The target is a bacterial nitrate reductase, possibly a single domain of it: MRALKAAARTLFDAADDDAVVVNELSCTEPGCPPIETVVALLRAGSEPRQVKVHKPVGEVTEDDLRVAIQKGHEHRHPSG

The starting binder is a 122-residue nanobody (VHH): QVQLQESGGGLVQAGGSLRLSCAKSGRTGRILYMGWFRQAPGKEREFVAAILWLDGLTNYADSVKGRFTILRDKGMNTAYLQMNSLEPEDTAVYYCAANLLDDGTGGFKRFWGQGTQVTVSS

Predicted structure:
Amino acid sequence: MRALKAAARTLFDAADDDAVVVNELSCTEPGCPPIETVVALLRAGSEPRQVKVHKPVGEVTEDDLRVAIQKGHEHRHPSG
Amino acid sequence: QVQLQESGGGLVQAGGSLRLSCAKSGRTGRILYMGWFRQAPGKEREFVAAILWLDGLTNYADSVKGRFTILRDKGMNTAYLQMNSLEPEDTAVYYCAANLLDDGTGGFKRFWGQGTQVTVSS
């Protein structure tokens, strides 16, 4: 957990007072991924940034985060 | 489909309290967080408070820490902002914000309420 949050802070370029939050989501509906991890960056004065990884939190790697964060920039918008 | 229904707000004297509410309508979209931003006349919109939906972790702007409390009711998809010890500097339009997990292929969606005026008189 601490290592994952530290990697997320680096990859998001978090300021010291930004908060990184990691949540594991389970879905019981048909067709949903059964387990996924959402990593959020809470920034003062700005909307949170978040990414998701289709793995349980214990299986998420730094490379998973790097890819997800890069996809988030390309997919969401360049100004966000 | 998804709307944020805000309530609360109004005019209060310095030292007083107000509670804002924000309820998400619609069946789709898992809430990632809810929170408030505010915008005073002639100023940029600023973050006030947020609550992460699943674990209840909160974050506050320094200017409101200790005076404001954000709470959630997961069953009603509603967030509340309890504002105590209000000061004239808290006067602003307060905007509820929600970030929902988009179960489609790409992302997250941000929704805004229409805003509610909070006025703190000295």

The site spans target strands bearing hydrophobic V21, L25, V38 and L42 and polar N23, E36, Q50 and K52, along with loops around C27 to P33 and R43 to P48. Numbering is sequential along each chain and follows no antibody scheme. All structures and effects on binding here are computed, not measured. Each variant is compared with the parent sequence, the best design so far.

The first variant carries L52E and D55R in CDR2. The starting binder cannot be placed reliably on the target, so its residues have no known partners. Predicted affinity falls. The variant, with altered charge at both positions, is no easier to place.

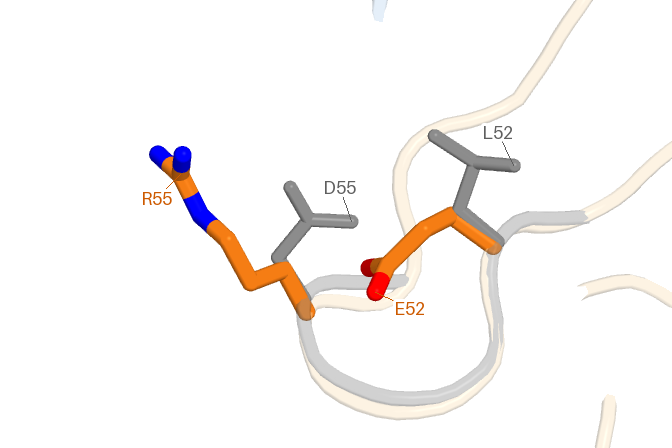
L52E and D55R, with the old binder overlaid on the new pose; old side chains are gray, new ones orange and target residues blue, though none is near enough to draw here. Only one of the repeated predictions is pictured each time, with dashes for its possible hydrogen bonds; a bond that most other predictions lack is treated as absent in the text.

L52D and F108E replace hydrophobic side chains in CDR2 and CDR3 with acids. This variant ranks worse. Carboxylates are costly to bury, but without a dependable pose that explanation is a guess.

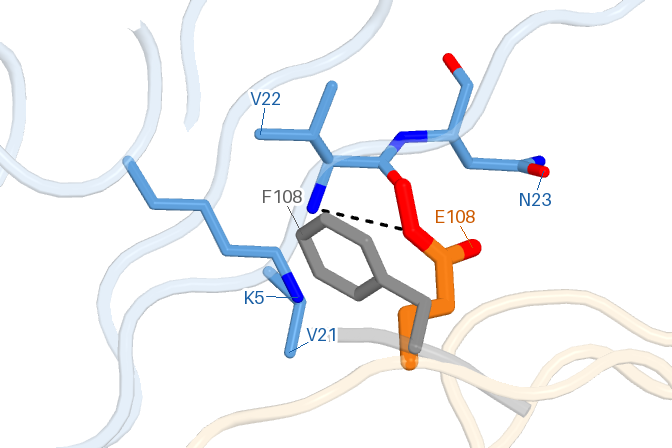
F108E near target K5, V21, V22 and N23, with the old binder overlaid.

L52M and F108W keep the same positions hydrophobic, with a more flexible chain and a larger ring. The pair is predicted to impair binding. No trustworthy contacts emerge to explain why.

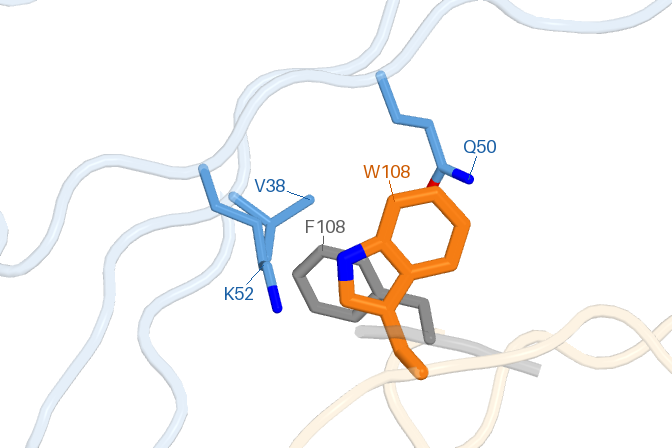
F108W near target V38, Q50 and K52, with the old binder overlaid.

In CDR3, N99V removes an amide and F108R trades a ring for a positive charge. Predicted affinity decreases, and the binder's placement stays uncertain.

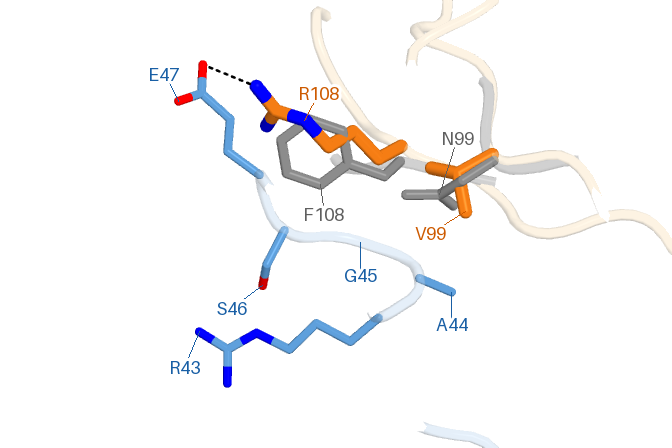
F108R and N99V near target R43 to E47, with the old binder overlaid.

L32D, L52T and L101Q make one leucine in each CDR polar, while N99L adds a leucine to CDR3. The combination ranks worse, with no settled interface to interpret.

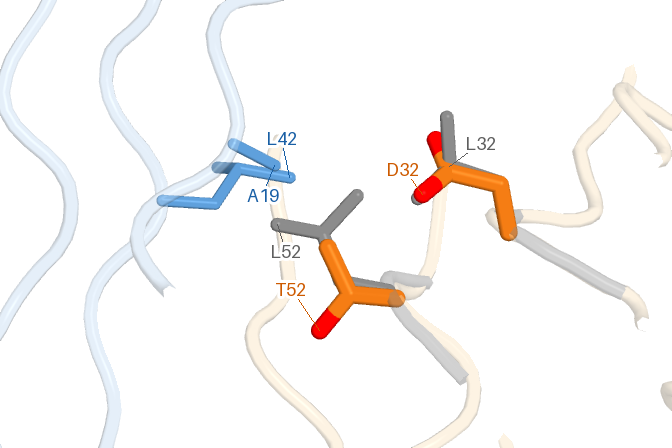
L52T and L32D with target A19 and L42, with the old binder overlaid.

L32N and L101Q turn two of those leucines into neutral amides. Predicted affinity falls. Lost hydrophobic surface may matter, but the model is too uncertain to confirm it.

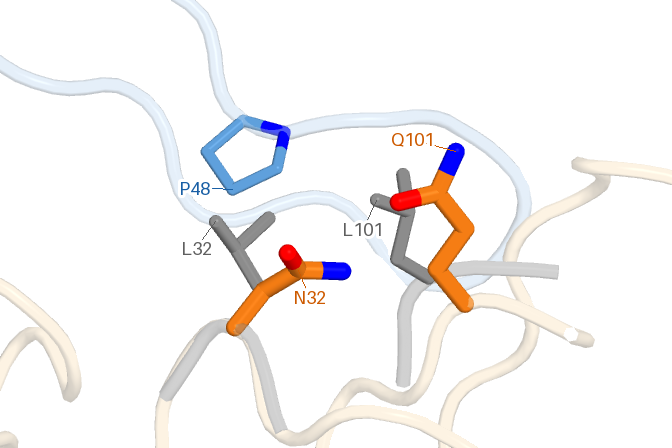
L32N and L101Q with target P48, with the old binder overlaid.

D55Q and L57M in CDR2 accompany G106Q and F108Y in CDR3, removing a charge and adding bulk. Predicted affinity is essentially unchanged. The pose remains unresolved, and the parent sequence stays.

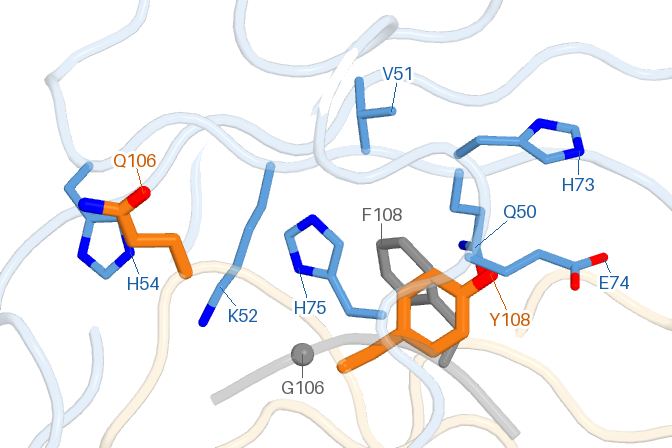
F108Y and G106Q with target Q50 to K52, H54 and H73 to H75.

L54R puts a positive charge in CDR2, and F108G strips a side chain from CDR3. Together they are predicted to impair binding. Glycine may loosen the loop, though no reliable structure supports this.

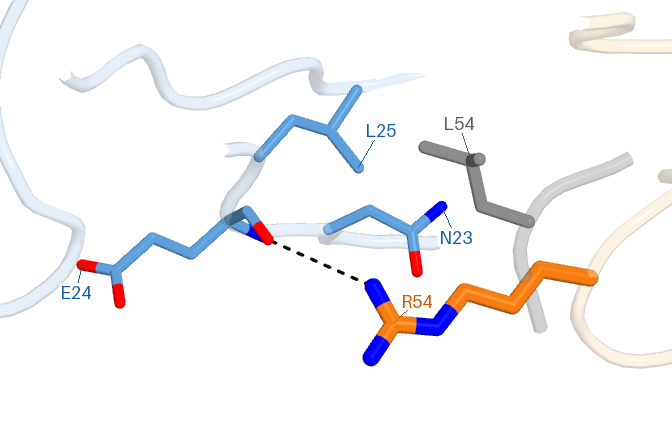
L54R beside target N23, E24 and L25.

L52G introduces a glycine in CDR2, while G106K replaces one in CDR3 with lysine. The variant ranks worse and has no well-defined pose, so the starting binder remains the parent sequence.

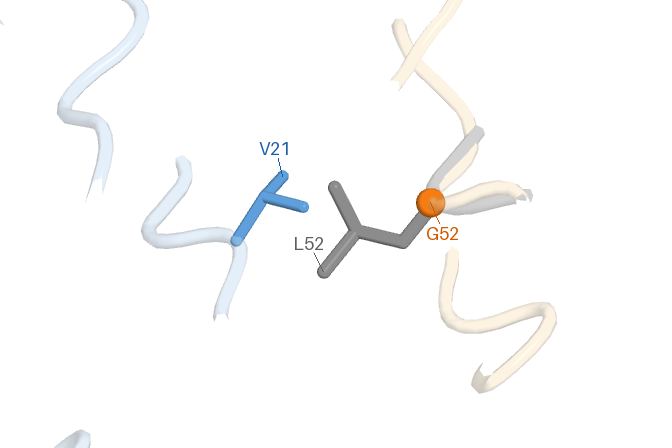
L52G near target V21, with the old binder overlaid.

Y33W enlarges an aromatic side chain in CDR1, and L52M replaces the branched CDR2 leucine with methionine. Predicted affinity rises, and both mutations are carried forward. The binder now adopts a credible pose: W33 lies against target E47 and P48 and hydrogen bonds to Q50, while binder M52 rests on target L42 and P48. The two side chains probably form a shared nonpolar surface around the proline. L52M also appeared in a variant that ranked worse, alongside F108W, so its value may depend on its company; neither mutation is tested alone.

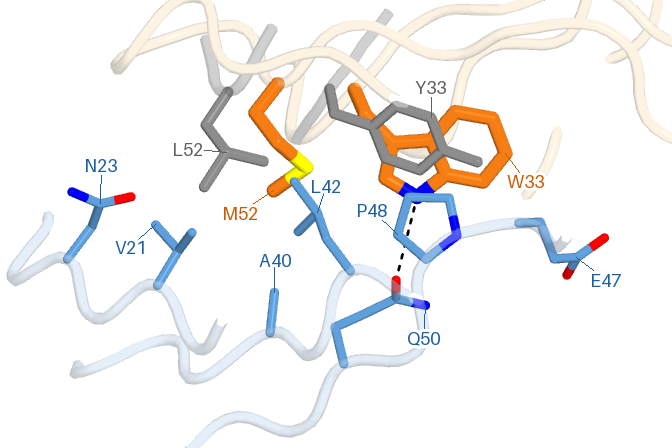
L52M and Y33W with target residues including L42, E47, P48 and Q50.

D55E lengthens a CDR2 acid that hydrogen bonds to target N23, and G107E adds an acid where CDR3 only grazes target K52. Predicted affinity increases, and both join the parent sequence. E55 keeps the hydrogen bond and reaches target V21, E107 forms a salt bridge with K52, and binder L101 gains contact with target E36. The extra methylene and the new charge pair are both plausible contributors.

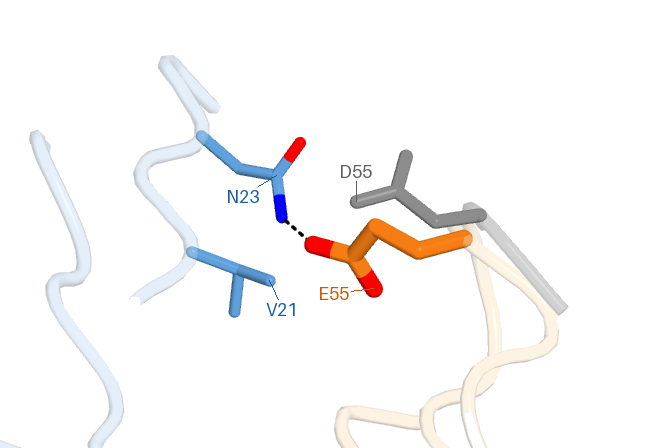
D55E beside target V21 and N23.

R30N shortens a CDR1 residue that touches target C27 and hydrogen bonds to the backbone of S26. With it comes L57R, at a CDR2 leucine that just brushes target A19, V21 and L42. The variant ranks about level and is not kept. N30 preserves the backbone bond and leans on target L25 instead of C27, while R57 lies against target A19 and L42. These contacts appear to be a roughly even trade.

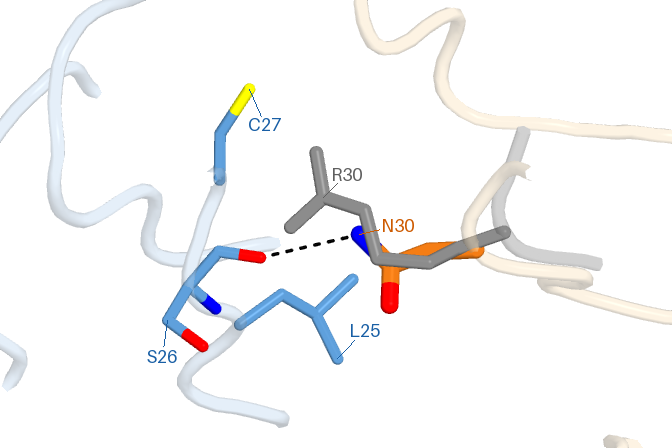
R30N beside target L25, S26 and C27.

E55Y replaces the glutamate on target V21 and N23, and N99D puts an acid at the fringe of target Q50. The same variant carries L101F, at a leucine touching target E36 and K52, and F108Y, at a ring seated on target V38, Q50, V51 and K52. Predicted affinity falls sharply, and the binder loses its defined pose. Larger side chains may crowd already fitted positions, but no single mutation can be blamed.

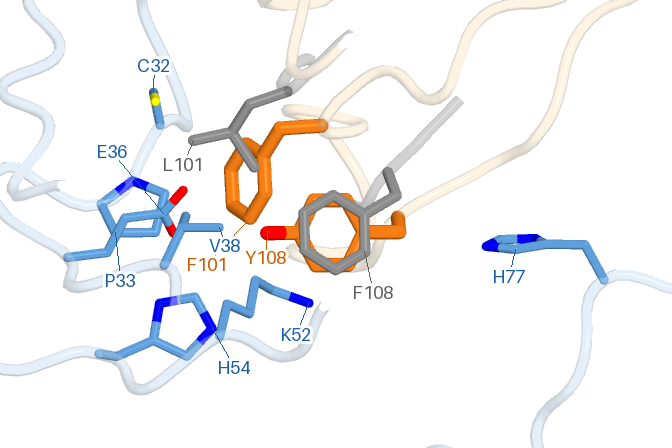
F108Y and L101F with target residues including P33, E36, V38 and K52.

In CDR1, T28N alters a residue with no steady partner and L32K one that rests on target Q50. In CDR3, D103Y replaces an acid against target C27 and E29, and F108A removes the ring from the V38 and Q50 to K52 patch. This variant ranks far worse, and its contacts cannot be assigned. Losing the ring and placing a charge near the same patch are likely causes, though neither is isolated.

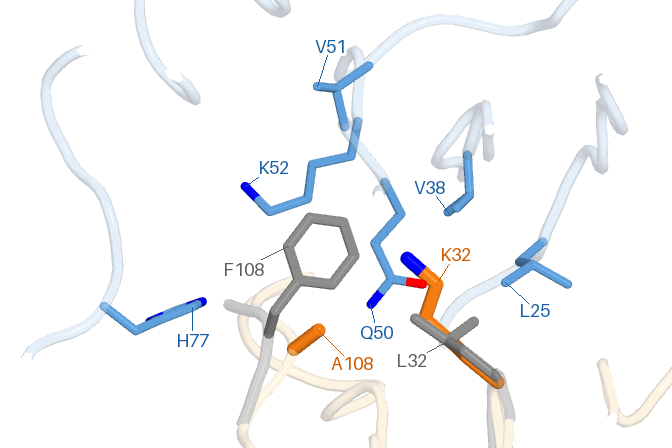
F108A and L32K overlaid on the earlier pose, with target residues including L25, V38 and Q50 to K52.

N59T changes a CDR2 residue that hydrogen bonds to the target backbone at R43 and S46, and R110L removes the CDR3 charge paired with target E47. D103E lengthens the acid near target E29, and F108W enlarges the ring on target V38. The set is predicted to impair binding severely. No dependable pose remains, plausibly because two polar anchors on the same target loop change at once, although the bulkier ring could also contribute.

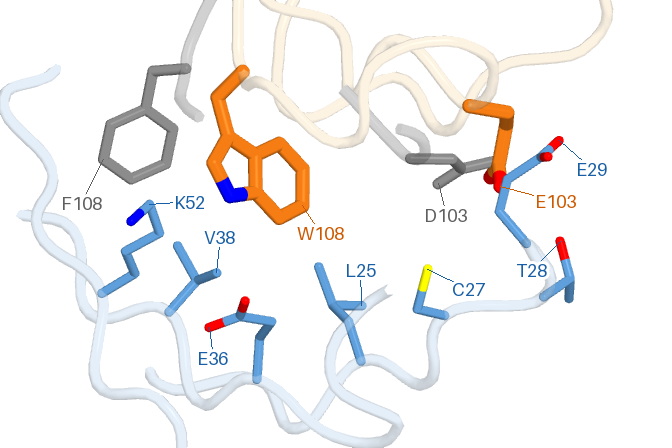
F108W and D103E overlaid on the earlier pose, with target residues including C27, E29, V38 and K52.

L32I reshapes the leucine on target Q50, and D103Y replaces the acid beside target C27 and E29. G106W adds a large ring where the binder backbone hydrogen bonds to target K52, and R110K swaps the base paired with target E47. Predicted affinity rises, and all four are kept.

W106 retains the backbone bond and spreads over target C27, C32, P33 and E36. Y103 stays on C27 without setting a negative charge beside E29, and K110 preserves the salt bridge. I32 only skims target L25 and V38. Elsewhere, binder R30, W33 and E55 gain packing against target L25, E47 and N23 respectively, while binder Y60 loses a backbone hydrogen bond to target G45. Added burial and relief of charge repulsion probably explain the gain, but credit belongs to the set, since D103Y also appeared in a variant that ranked far worse.

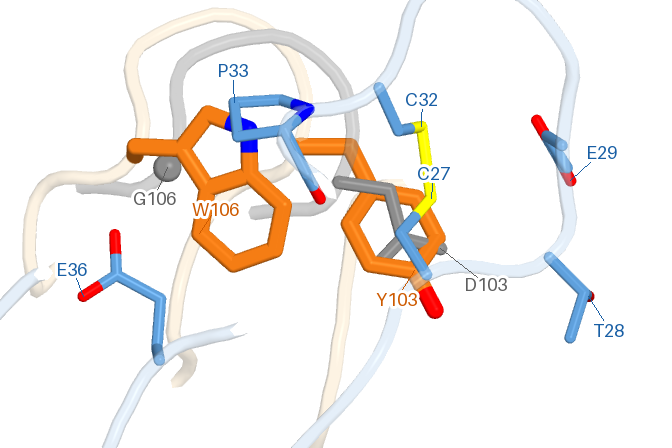
G106W and D103Y with target C27 to E29, C32, P33 and E36.

The best design overall carries L32I, Y33W, L52M, D55E, D103Y, G106W, G107E and R110K: QVQLQESGGGLVQAGGSLRLSCAKSGRTGRIIWMGWFRQAPGKEREFVAAIMWLEGLTNYADSVKGRFTILRDKGMNTAYLQMNSLEPEDTAVYYCAANLLDYGTWEFKKFWGQGTQVTVSS

It ranks far better than the start, and its predicted interface is moderately confident.

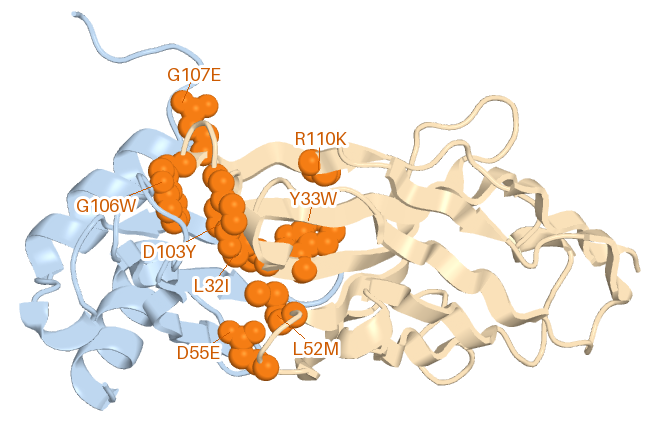
The final complex, with the target pale blue, the binder pale orange and side chains that differ from the start as orange spheres.

The predictions favor a binder that covers three target patches with large nonpolar side chains. Binder W33 and M52 surround target P48, supported by A50 and by framework F37 and F47 along the same loop. Binder F108 sits on target V38 and Q50 to K52, with L101 alongside. Binder W106 and Y103 cover the region around target C27.

Around these patches, the favored polar partners are a hydrogen bond donor at binder position 30 for the target S26 backbone, glutamate at 55 for N23, asparagine at 59 for the R43 and S46 backbone, asparagine at 99 for Q50, and a positive charge at 110 for E47. Binder E107 is retained, although its salt bridge is not among the final model's main contacts.

The predictions also favor keeping phenylalanine at 108, since no variant that replaces it ranks better, though each carries other mutations too. With the same caution, they argue against an acid beside target E29, a polar residue at binder position 32 or 52, and giving up the anchors at 59 and 110.